A histidine near the end of a helix stood out at this site on bacterial large ribosomal subunit protein uL22. Beside it lay a proline-containing loop and a patch of valine, leucine and isoleucine, bordered by lysines and arginines. The binder was a 68-residue minibinder that faced this surface with two helices.

Target sequence: MLSVARARFLRITPRKLRVVADLVRGRTVAQAIVILDHTPKHGSAVLKKILKSAQTSAQIKDPAAKPEELRIATLTVDGGPVLKRWMPRAHGRATPIIKRTAHAVVELEKESAPEPKARIAK

Starting binder: GPNNPNEPKNPEDEEDLQELEKQAALPPEEISDIARDAIILYLELMIKDYDLSDAQIARARAAIARLQ

The predicted pose of the binder on its target:
């Protein structure tokens, strides 16, 4: 694992985020961005932000790392808490508004396997 | 009156399907192989896991056929 990015309380249902996550799990960051440009924007914009955050963290540790070399090794989606709001209505009534949230974790690794540390070579 | 069998069950799912149909209608040179395969997979997951109407399923299958 080269980097990890976590995002909590995402304003998207876990079902929708999981479908998008399934499309990109195991792919490189470069491939994932191409896929997300062609998927429904409700989930793709969210996931693009998380991937770019993880890529930035990876490039801090390995400045030569390219999006074509960074693979999505882990992408998990969990259900988050439900957010409740109230909309005032006539005659003193209020209607609850329920907004579902999700949490996501992305772990990136370098796609090419590192060369073994040979005995005395660098 | 009674329930309309053609009424969509989830308006957000209808919006997702419409977006994917637009992508499936793009000229073949404007969509890469990896993006095409991902759109097909998304549509297959919608047919499997979403609560789509029969009309929506038919539209999703037509979009898959257009991409293949």
């Amino acid at each position: 694992m080269l980097s990890v990015a976590r995002a909590r309380f995402l304003r998207i249902t876990p079902r929708k985020l999981r479908v998008v996550a399934d499309l990109v799990r195991g792919r490189t960051v470069a491939q994932a961005i191409v896929i997300l440009d062609h998927t429904p924007k409700h989930g793709s914009a969210v996931l693009k932000k998380i991937l770019k955050s993880a890529q930035t963290s990876a490039q801090i540790k390995d400045p030569a790392a390219k999006p074509e070399e960074l693979r999505i090794a882990t992408l998990t989606v969990d259900g988050g808490p439900v957010l409740k709001r109230w909309m005032p209505r006539a005659h003193g009534r209020a209607t609850p508004i329920i907004k579902r949230t999700a949490h996501a974790v992305v772990e990136l690794e370098k796609e090419s396997a590192p060369e073994p540390k040979a005995r005395i070579a660098k | 009156g009674p329930n309309n069998p053609n009424e969509p069950k989830n308006p957000e799912d209808e919006e997702d399907l419409q977006e994917l149909e637009k992508q499936a209608a793009l000229p073949p040179e404007e969509i890469s192989d990896i993006a095409r395969d991902a759109i097909i997979l998304y549509l297959e997951l919608m047919i499997k896991d979403y609560d789509l109407s029969d009309a929506q399923i038919a539209r999703a299958r037509a979009a898959i056929a257009r991409l293949q």

All structures and binding outcomes here came from prediction, and none was measured.

At the start, the binder's helix 1 paired E12 and D16 with target K16, and D13 with target R15. Binder D16, E19 and L20 gathered around target P40, while binder Q23 hydrogen-bonded to the histidine, H38. Helix 2 supplied mostly hydrophobic contacts. Each mutant was made from the best design so far, called the template, and compared with it. All edits refer to binder positions.

## Mutant 1: E19D

Against the template, E19D was predicted to bind worse. In helix 1, the glutamate had rested against target P40 and hydrogen-bonded to the backbone of target K41. Aspartate kept both interactions, so the contacts alone did not explain the drop. Being one methylene shorter, it may have reached the backbone with poorer geometry, and it is also less favorable in a helix.

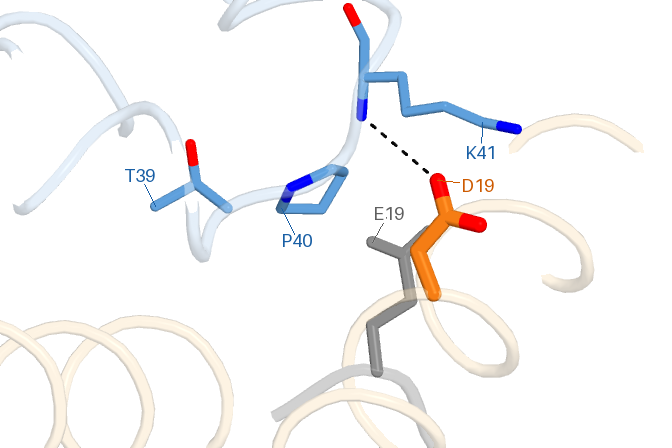
E19D near target T39, P40 and K41, with the old side chain in gray, the new one in orange and target residues in blue. The close-ups each come from a single predicted structure, whose polar contacts are dashed; some don't hold up in repeat predictions, and the text doesn't count them.

## Mutant 2: N10Y

Computationally, the binder carrying N10Y bound comparably to the template. Position 10 lay in the loop before helix 1, where neither asparagine nor tyrosine made lasting contact with the target. The ring apparently found no partner, and the edit was not kept.

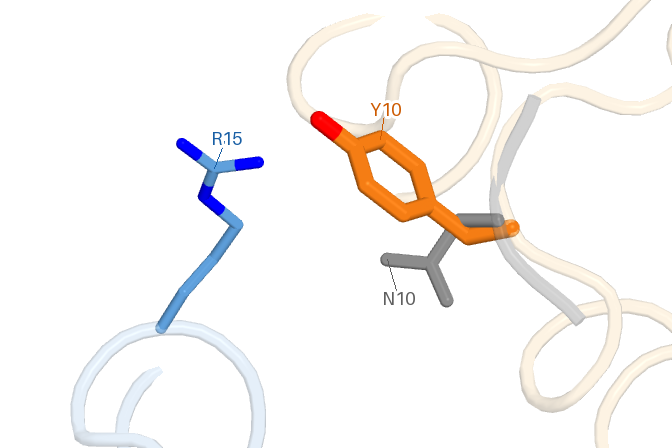
N10Y, shown with target R15.

## Mutant 3: Y42F

The short version for Y42F was likely worse binding. The helix 2 tyrosine had lain against target V19, L23, T39 and P40, bridging the hydrophobic patch and the loop. Phenylalanine kept these neighbors and added target V20, while binder I34 lost touch with target Q31. The missing hydroxyl may have suited the polar edge of this pocket, although no hydrogen bond from it was identified.

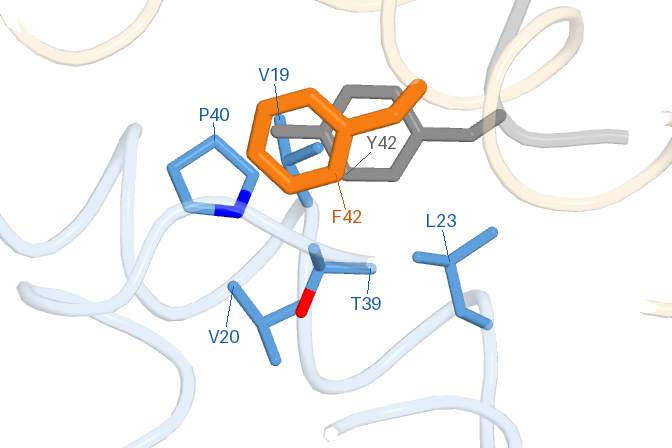
Y42F among target V19, V20, L23, T39 and P40.

## Mutant 4: A38Y

In silico, A38Y was expected to lower affinity sharply. The helix 2 alanine had sat against target I35, and with tyrosine there the binder could not be placed reliably. A methyl group lets a helix approach a surface closely, and the large ring probably had no room between the two proteins.

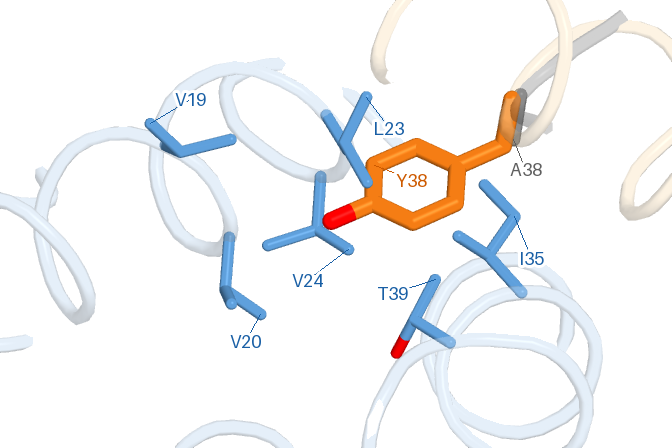
A38Y laid onto the template's pose, with target V19, V20, L23, V24, I35 and T39.

## Mutant 5: I31L

Swapped into the template, I31L left predicted binding about the same. In the loop between the helices, isoleucine had only grazed target H38, whereas leucine settled against it. Binder Y42 also reached target V20, but binder Q23 lost its hydrogen bond to target H38. These changes may have offset one another, and the template kept isoleucine.

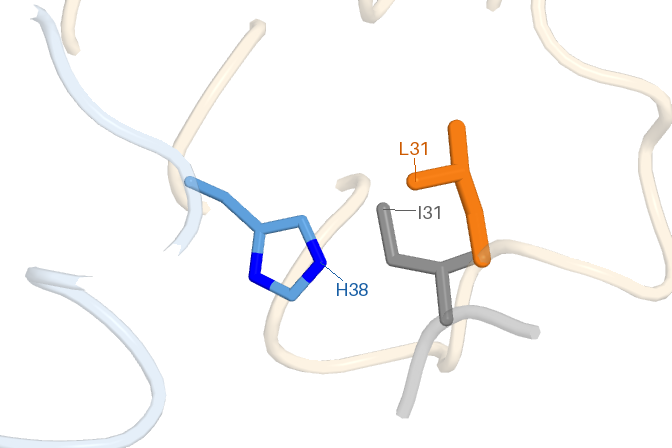
I31L beside target H38.

## Mutant 6: E12Y

The E12Y mutant seemed, by prediction, to bind less strongly than the template. The helix 1 glutamate had formed a salt bridge with target K16, which tyrosine merely brushed. A new contact between binder Y42 and target V20 did not compensate. Losing a negative charge beside this basic part of the target was the likely cost.

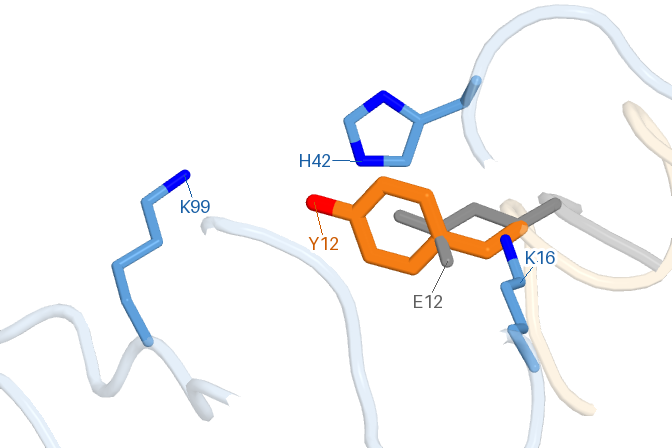
E12Y with target K16, H42 and K99.

## Mutant 7: I39W

Against the template, I39W came out far worse in predicted binding. The helix 2 isoleucine had leaned on target H38, and the tryptophan mutant yielded no trustworthy binding arrangement. The indole was probably too bulky for a spot where binder Q23 and A35 also crowded around the histidine.

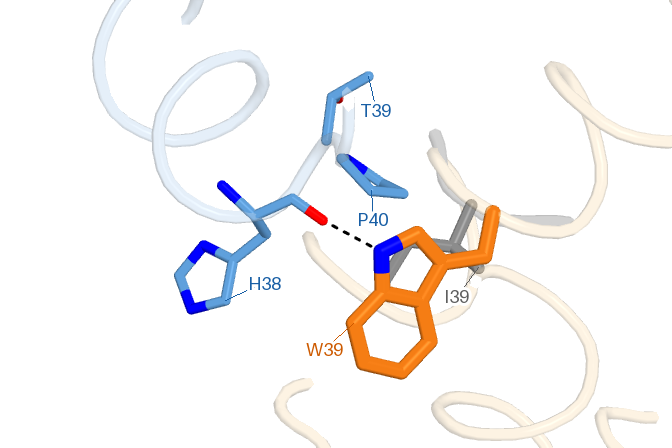
I39W near target H38, T39 and P40.

## Mutant 8: Y42T

Computationally, the binder carrying Y42T compared very unfavorably with the template. Tyrosine had spanned target V19, L23, T39 and P40, and with threonine the complex could not be modelled with confidence. Threonine has a hydroxyl but is far too short to fill that space. Together with Y42F, this suggested that the position needed both the ring and a hydroxyl at its tip.

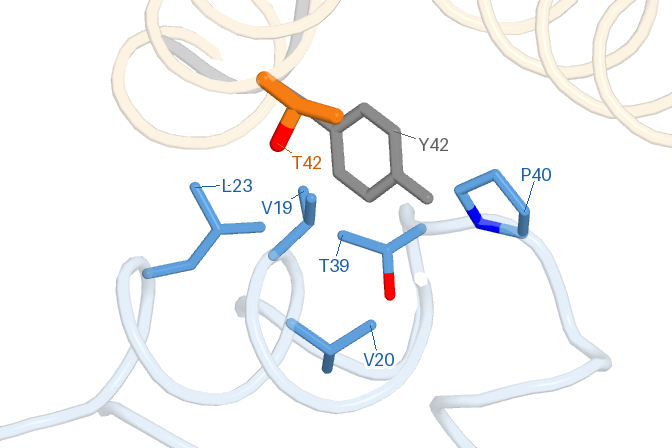
Y42T laid onto the template's pose, with target V19, V20, L23, T39 and P40.

## Mutant 9: E19K

For E19K, the forecast was much worse binding. Lysine still touched target P40 but lacked the glutamate's hydrogen bond to the backbone of target K41. Binder Q23 also lost its hydrogen bond to target H38, while binder I31 gained contact with that histidine and binder Y42 with target V20.

Lysine cannot accept a hydrogen bond from a backbone amide, and it brought positive charge to an already basic surface. With E19D, this pointed to a need for both the charge and the reach of glutamate.

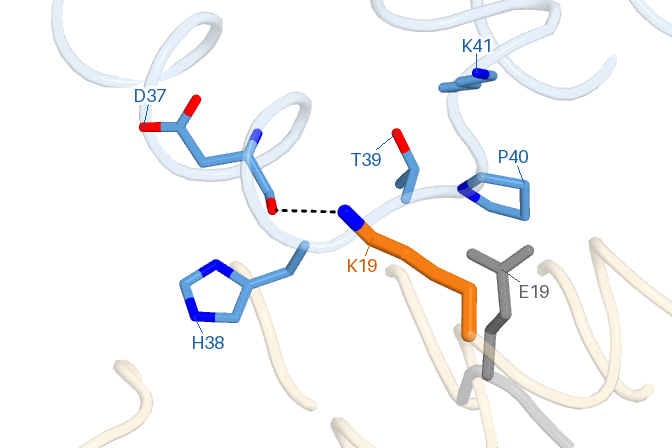
E19K alongside target D37, H38, T39, P40 and K41.

## Mutant 10: A35T

In silico, A35T was expected to reduce affinity greatly. The helix 2 alanine had been in contact with target H38, and threonine left the binder's placement uncertain. Even this modest enlargement may have been too much, since threonine branches right next to the backbone and is also a poorer helix former.

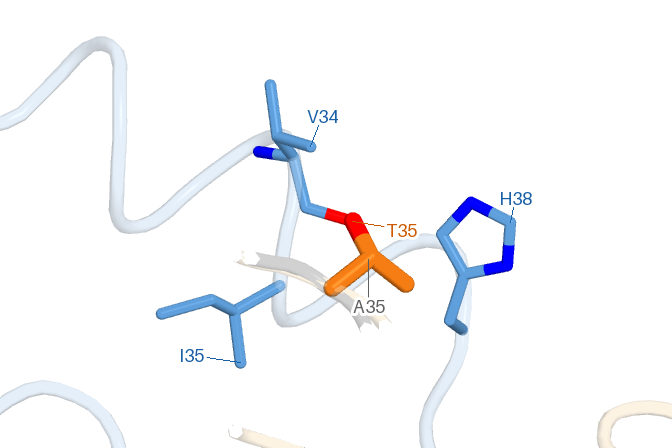
A35T laid onto the template's pose, with target V34, I35 and H38.

## Mutant 11: D37R

Introduced into the template, D37R boosted predicted binding. Neither side chain at this helix 2 position touched the target consistently, and the only contact change was the loss of binder Q23's hydrogen bond to target H38. The contacts therefore did not explain the gain. Arginine favors helices more than aspartate and might have steadied the binder itself. This mutant became the template.

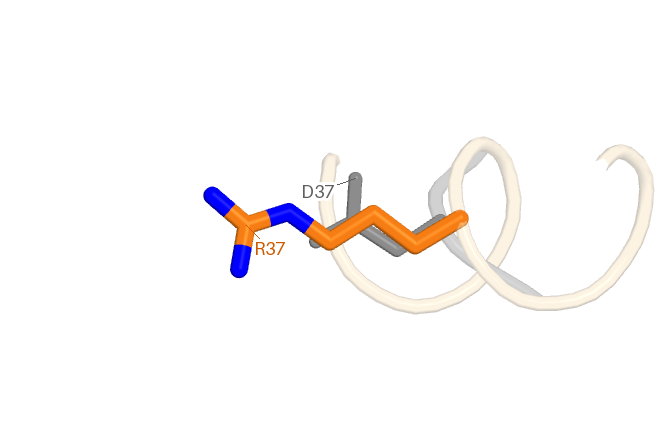
D37R, with no target residue close enough to be drawn.

## Mutant 12: L41F

It seemed from the prediction that L41F bound less strongly than the new template. Leucine and phenylalanine both met target L23 from helix 2, and no other contact changed. The cause was unclear, though a flat, rigid ring may have fitted that surface less well than leucine's branched tip.

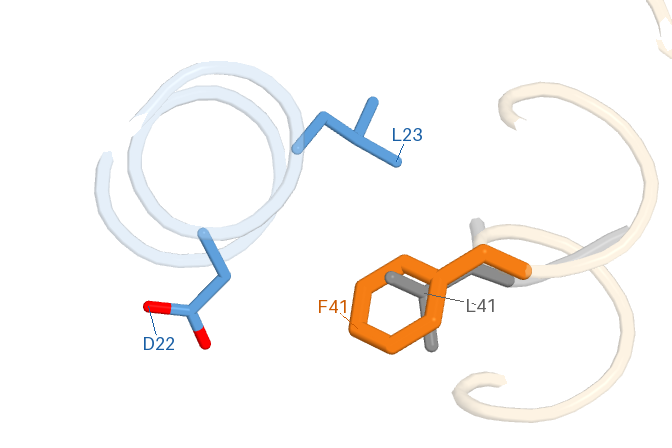
L41F next to target D22 and L23.

## Mutant 13: Y42F

Set against the D37R template, Y42F was predicted to bind far worse. Phenylalanine again kept the tyrosine's neighbors and added target V20. Binder D13 lost its salt bridge with target R15, while binder D49 gained a backbone hydrogen bond to that arginine. As before, the extra hydrophobic contact apparently could not replace the hydroxyl.

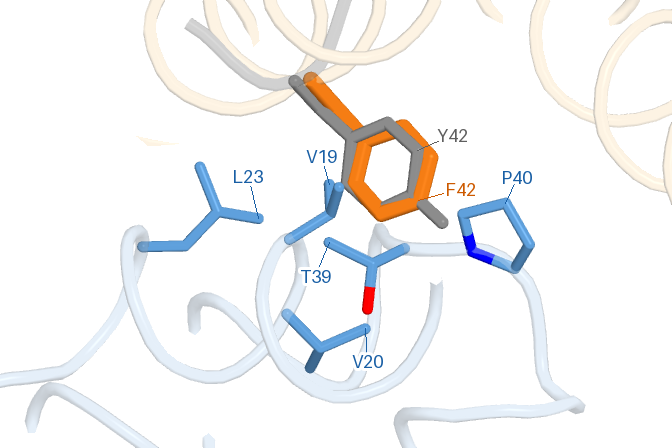
Y42F in the D37R background, with target V19, V20, L23, T39 and P40.

## Mutant 14: L45A

Computationally, the binder carrying L45A compared favorably with the template. Alanine preserved the leucine's contact with target V19 from helix 2. Binder A38 now reached target L23, and binder D49 made a backbone hydrogen bond to target R15. That arginine lost both its salt bridge with binder D13 and its contact with binder Y50.

The smaller side chain may have let helix 2 settle closer to the hydrophobic patch. The hydrogen bond from binder D49 was unlikely to be the whole explanation, since it had also appeared in the preceding Y42F mutant. The template now carried D37R+L45A.

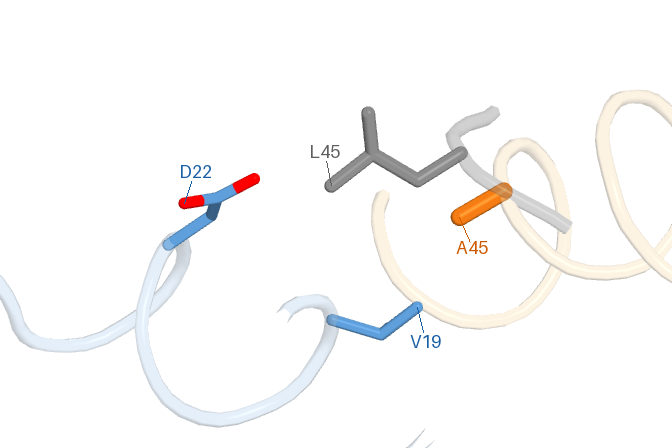
L45A near target V19 and D22.

## Mutant 15: L41F

In brief, L41F on this template meant likely worse binding. The ring kept the leucine's contact with target L23 and extended to target D22. Binder Y50 regained target R15, but binder Y42 lost target L23. The ring may have competed with the tyrosine, although that loss had not appeared in the earlier L41F mutant. A poorer shape match would account for both results.

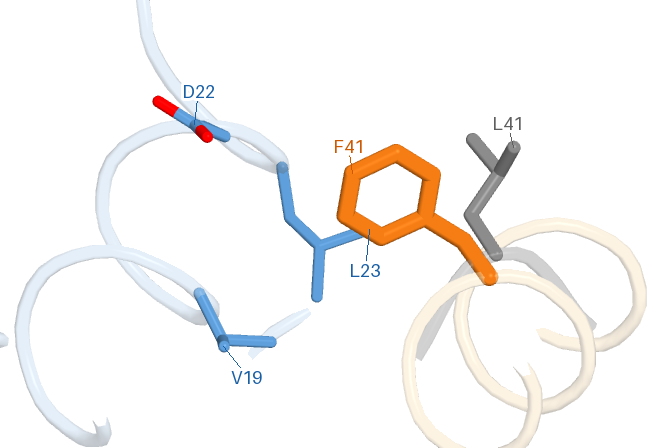
L41F in the D37R+L45A background, with target V19, D22 and L23.

## Mutant 16: I39R

In silico, I39R was expected to lower affinity substantially. Arginine replaced the isoleucine's nonpolar contact with hydrogen bonds to target H38 and its backbone, and the binder shifted position. Binder D49 gained contact with target R15, but binder Q23 parted from target H38, and binder I34 from target R27 and Q31. As with tryptophan, a larger side chain seemed incompatible with the close fit around the histidine.

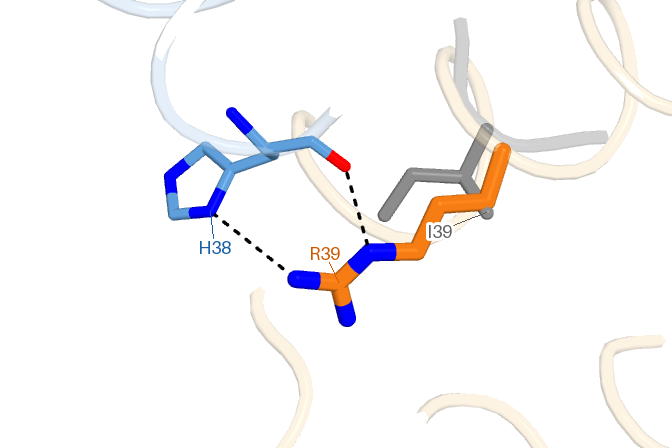
I39R beside target H38.

## Mutant 17: Y42F

Placed in the D37R+L45A template, Y42F severely impaired predicted binding. The ring once more added target V20 to the tyrosine's contacts. Binder D49 picked up contact with target R15, and binder I34 lost target Q31. Tyrosine was thus preferred in every background tried, implicating the hydroxyl even though the contacts did not reveal its role.

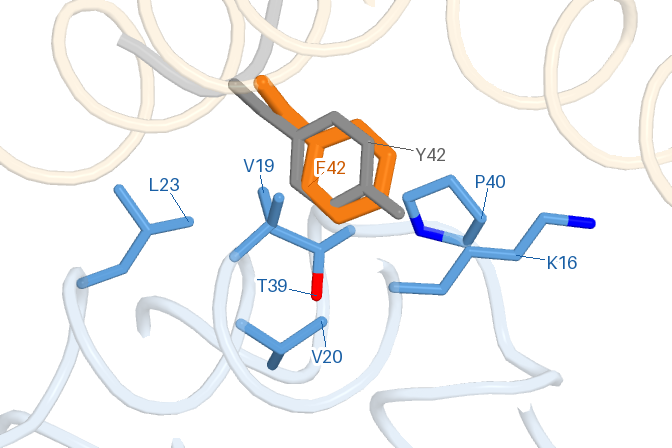
Y42F in the D37R+L45A background, with target K16, V19, V20, L23, T39 and P40.

## The resulting design

The best design overall was D37R+L45A. It was predicted to bind far better than the starting binder, with a confidently modelled interface.

Final binder: GPNNPNEPKNPEDEEDLQELEKQAALPPEEISDIARRAIILYLEAMIKDYDLSDAQIARARAAIARLQ

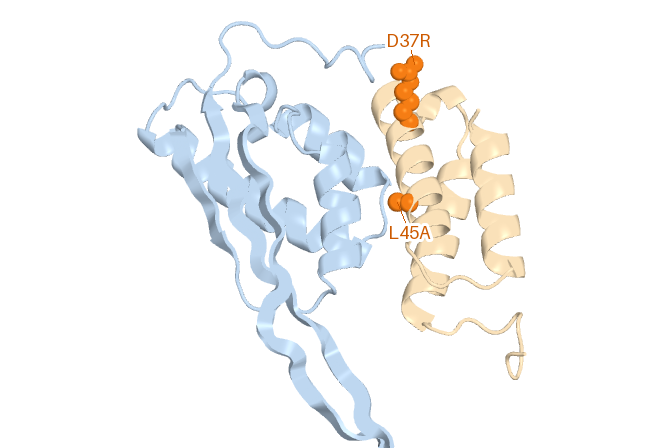
The whole final complex, with the target in pale blue, the binder in pale orange and the D37R and L45A side chains as orange spheres.

## What the target wanted

The predictions favored an acidic helix 1. Binder E12, D13 and D16 all ended up in salt bridges with target K16, though only E12 was tested. Binder position 19 did best as glutamate, lying against target P40 and reaching the backbone of target K41.

On helix 2, they favored tyrosine at 42 to span target V19, L23, T39 and P40, isoleucine at 39 against target H38, and leucine at 41 against target L23. Alanine was preferred at binder positions 35, 38 and 45, where the helix appeared to need a close approach. Arginine at binder position 37 helped without steady target contact.

The changes to avoid, on these predictions, were added bulk at binder positions 35, 38, 39 and 41, removal of the acid at 12, shortening or charge reversal at 19, and loss of either the ring or the hydroxyl at 42. Extra contacts or hydrogen bonds did not by themselves signal better predicted binding.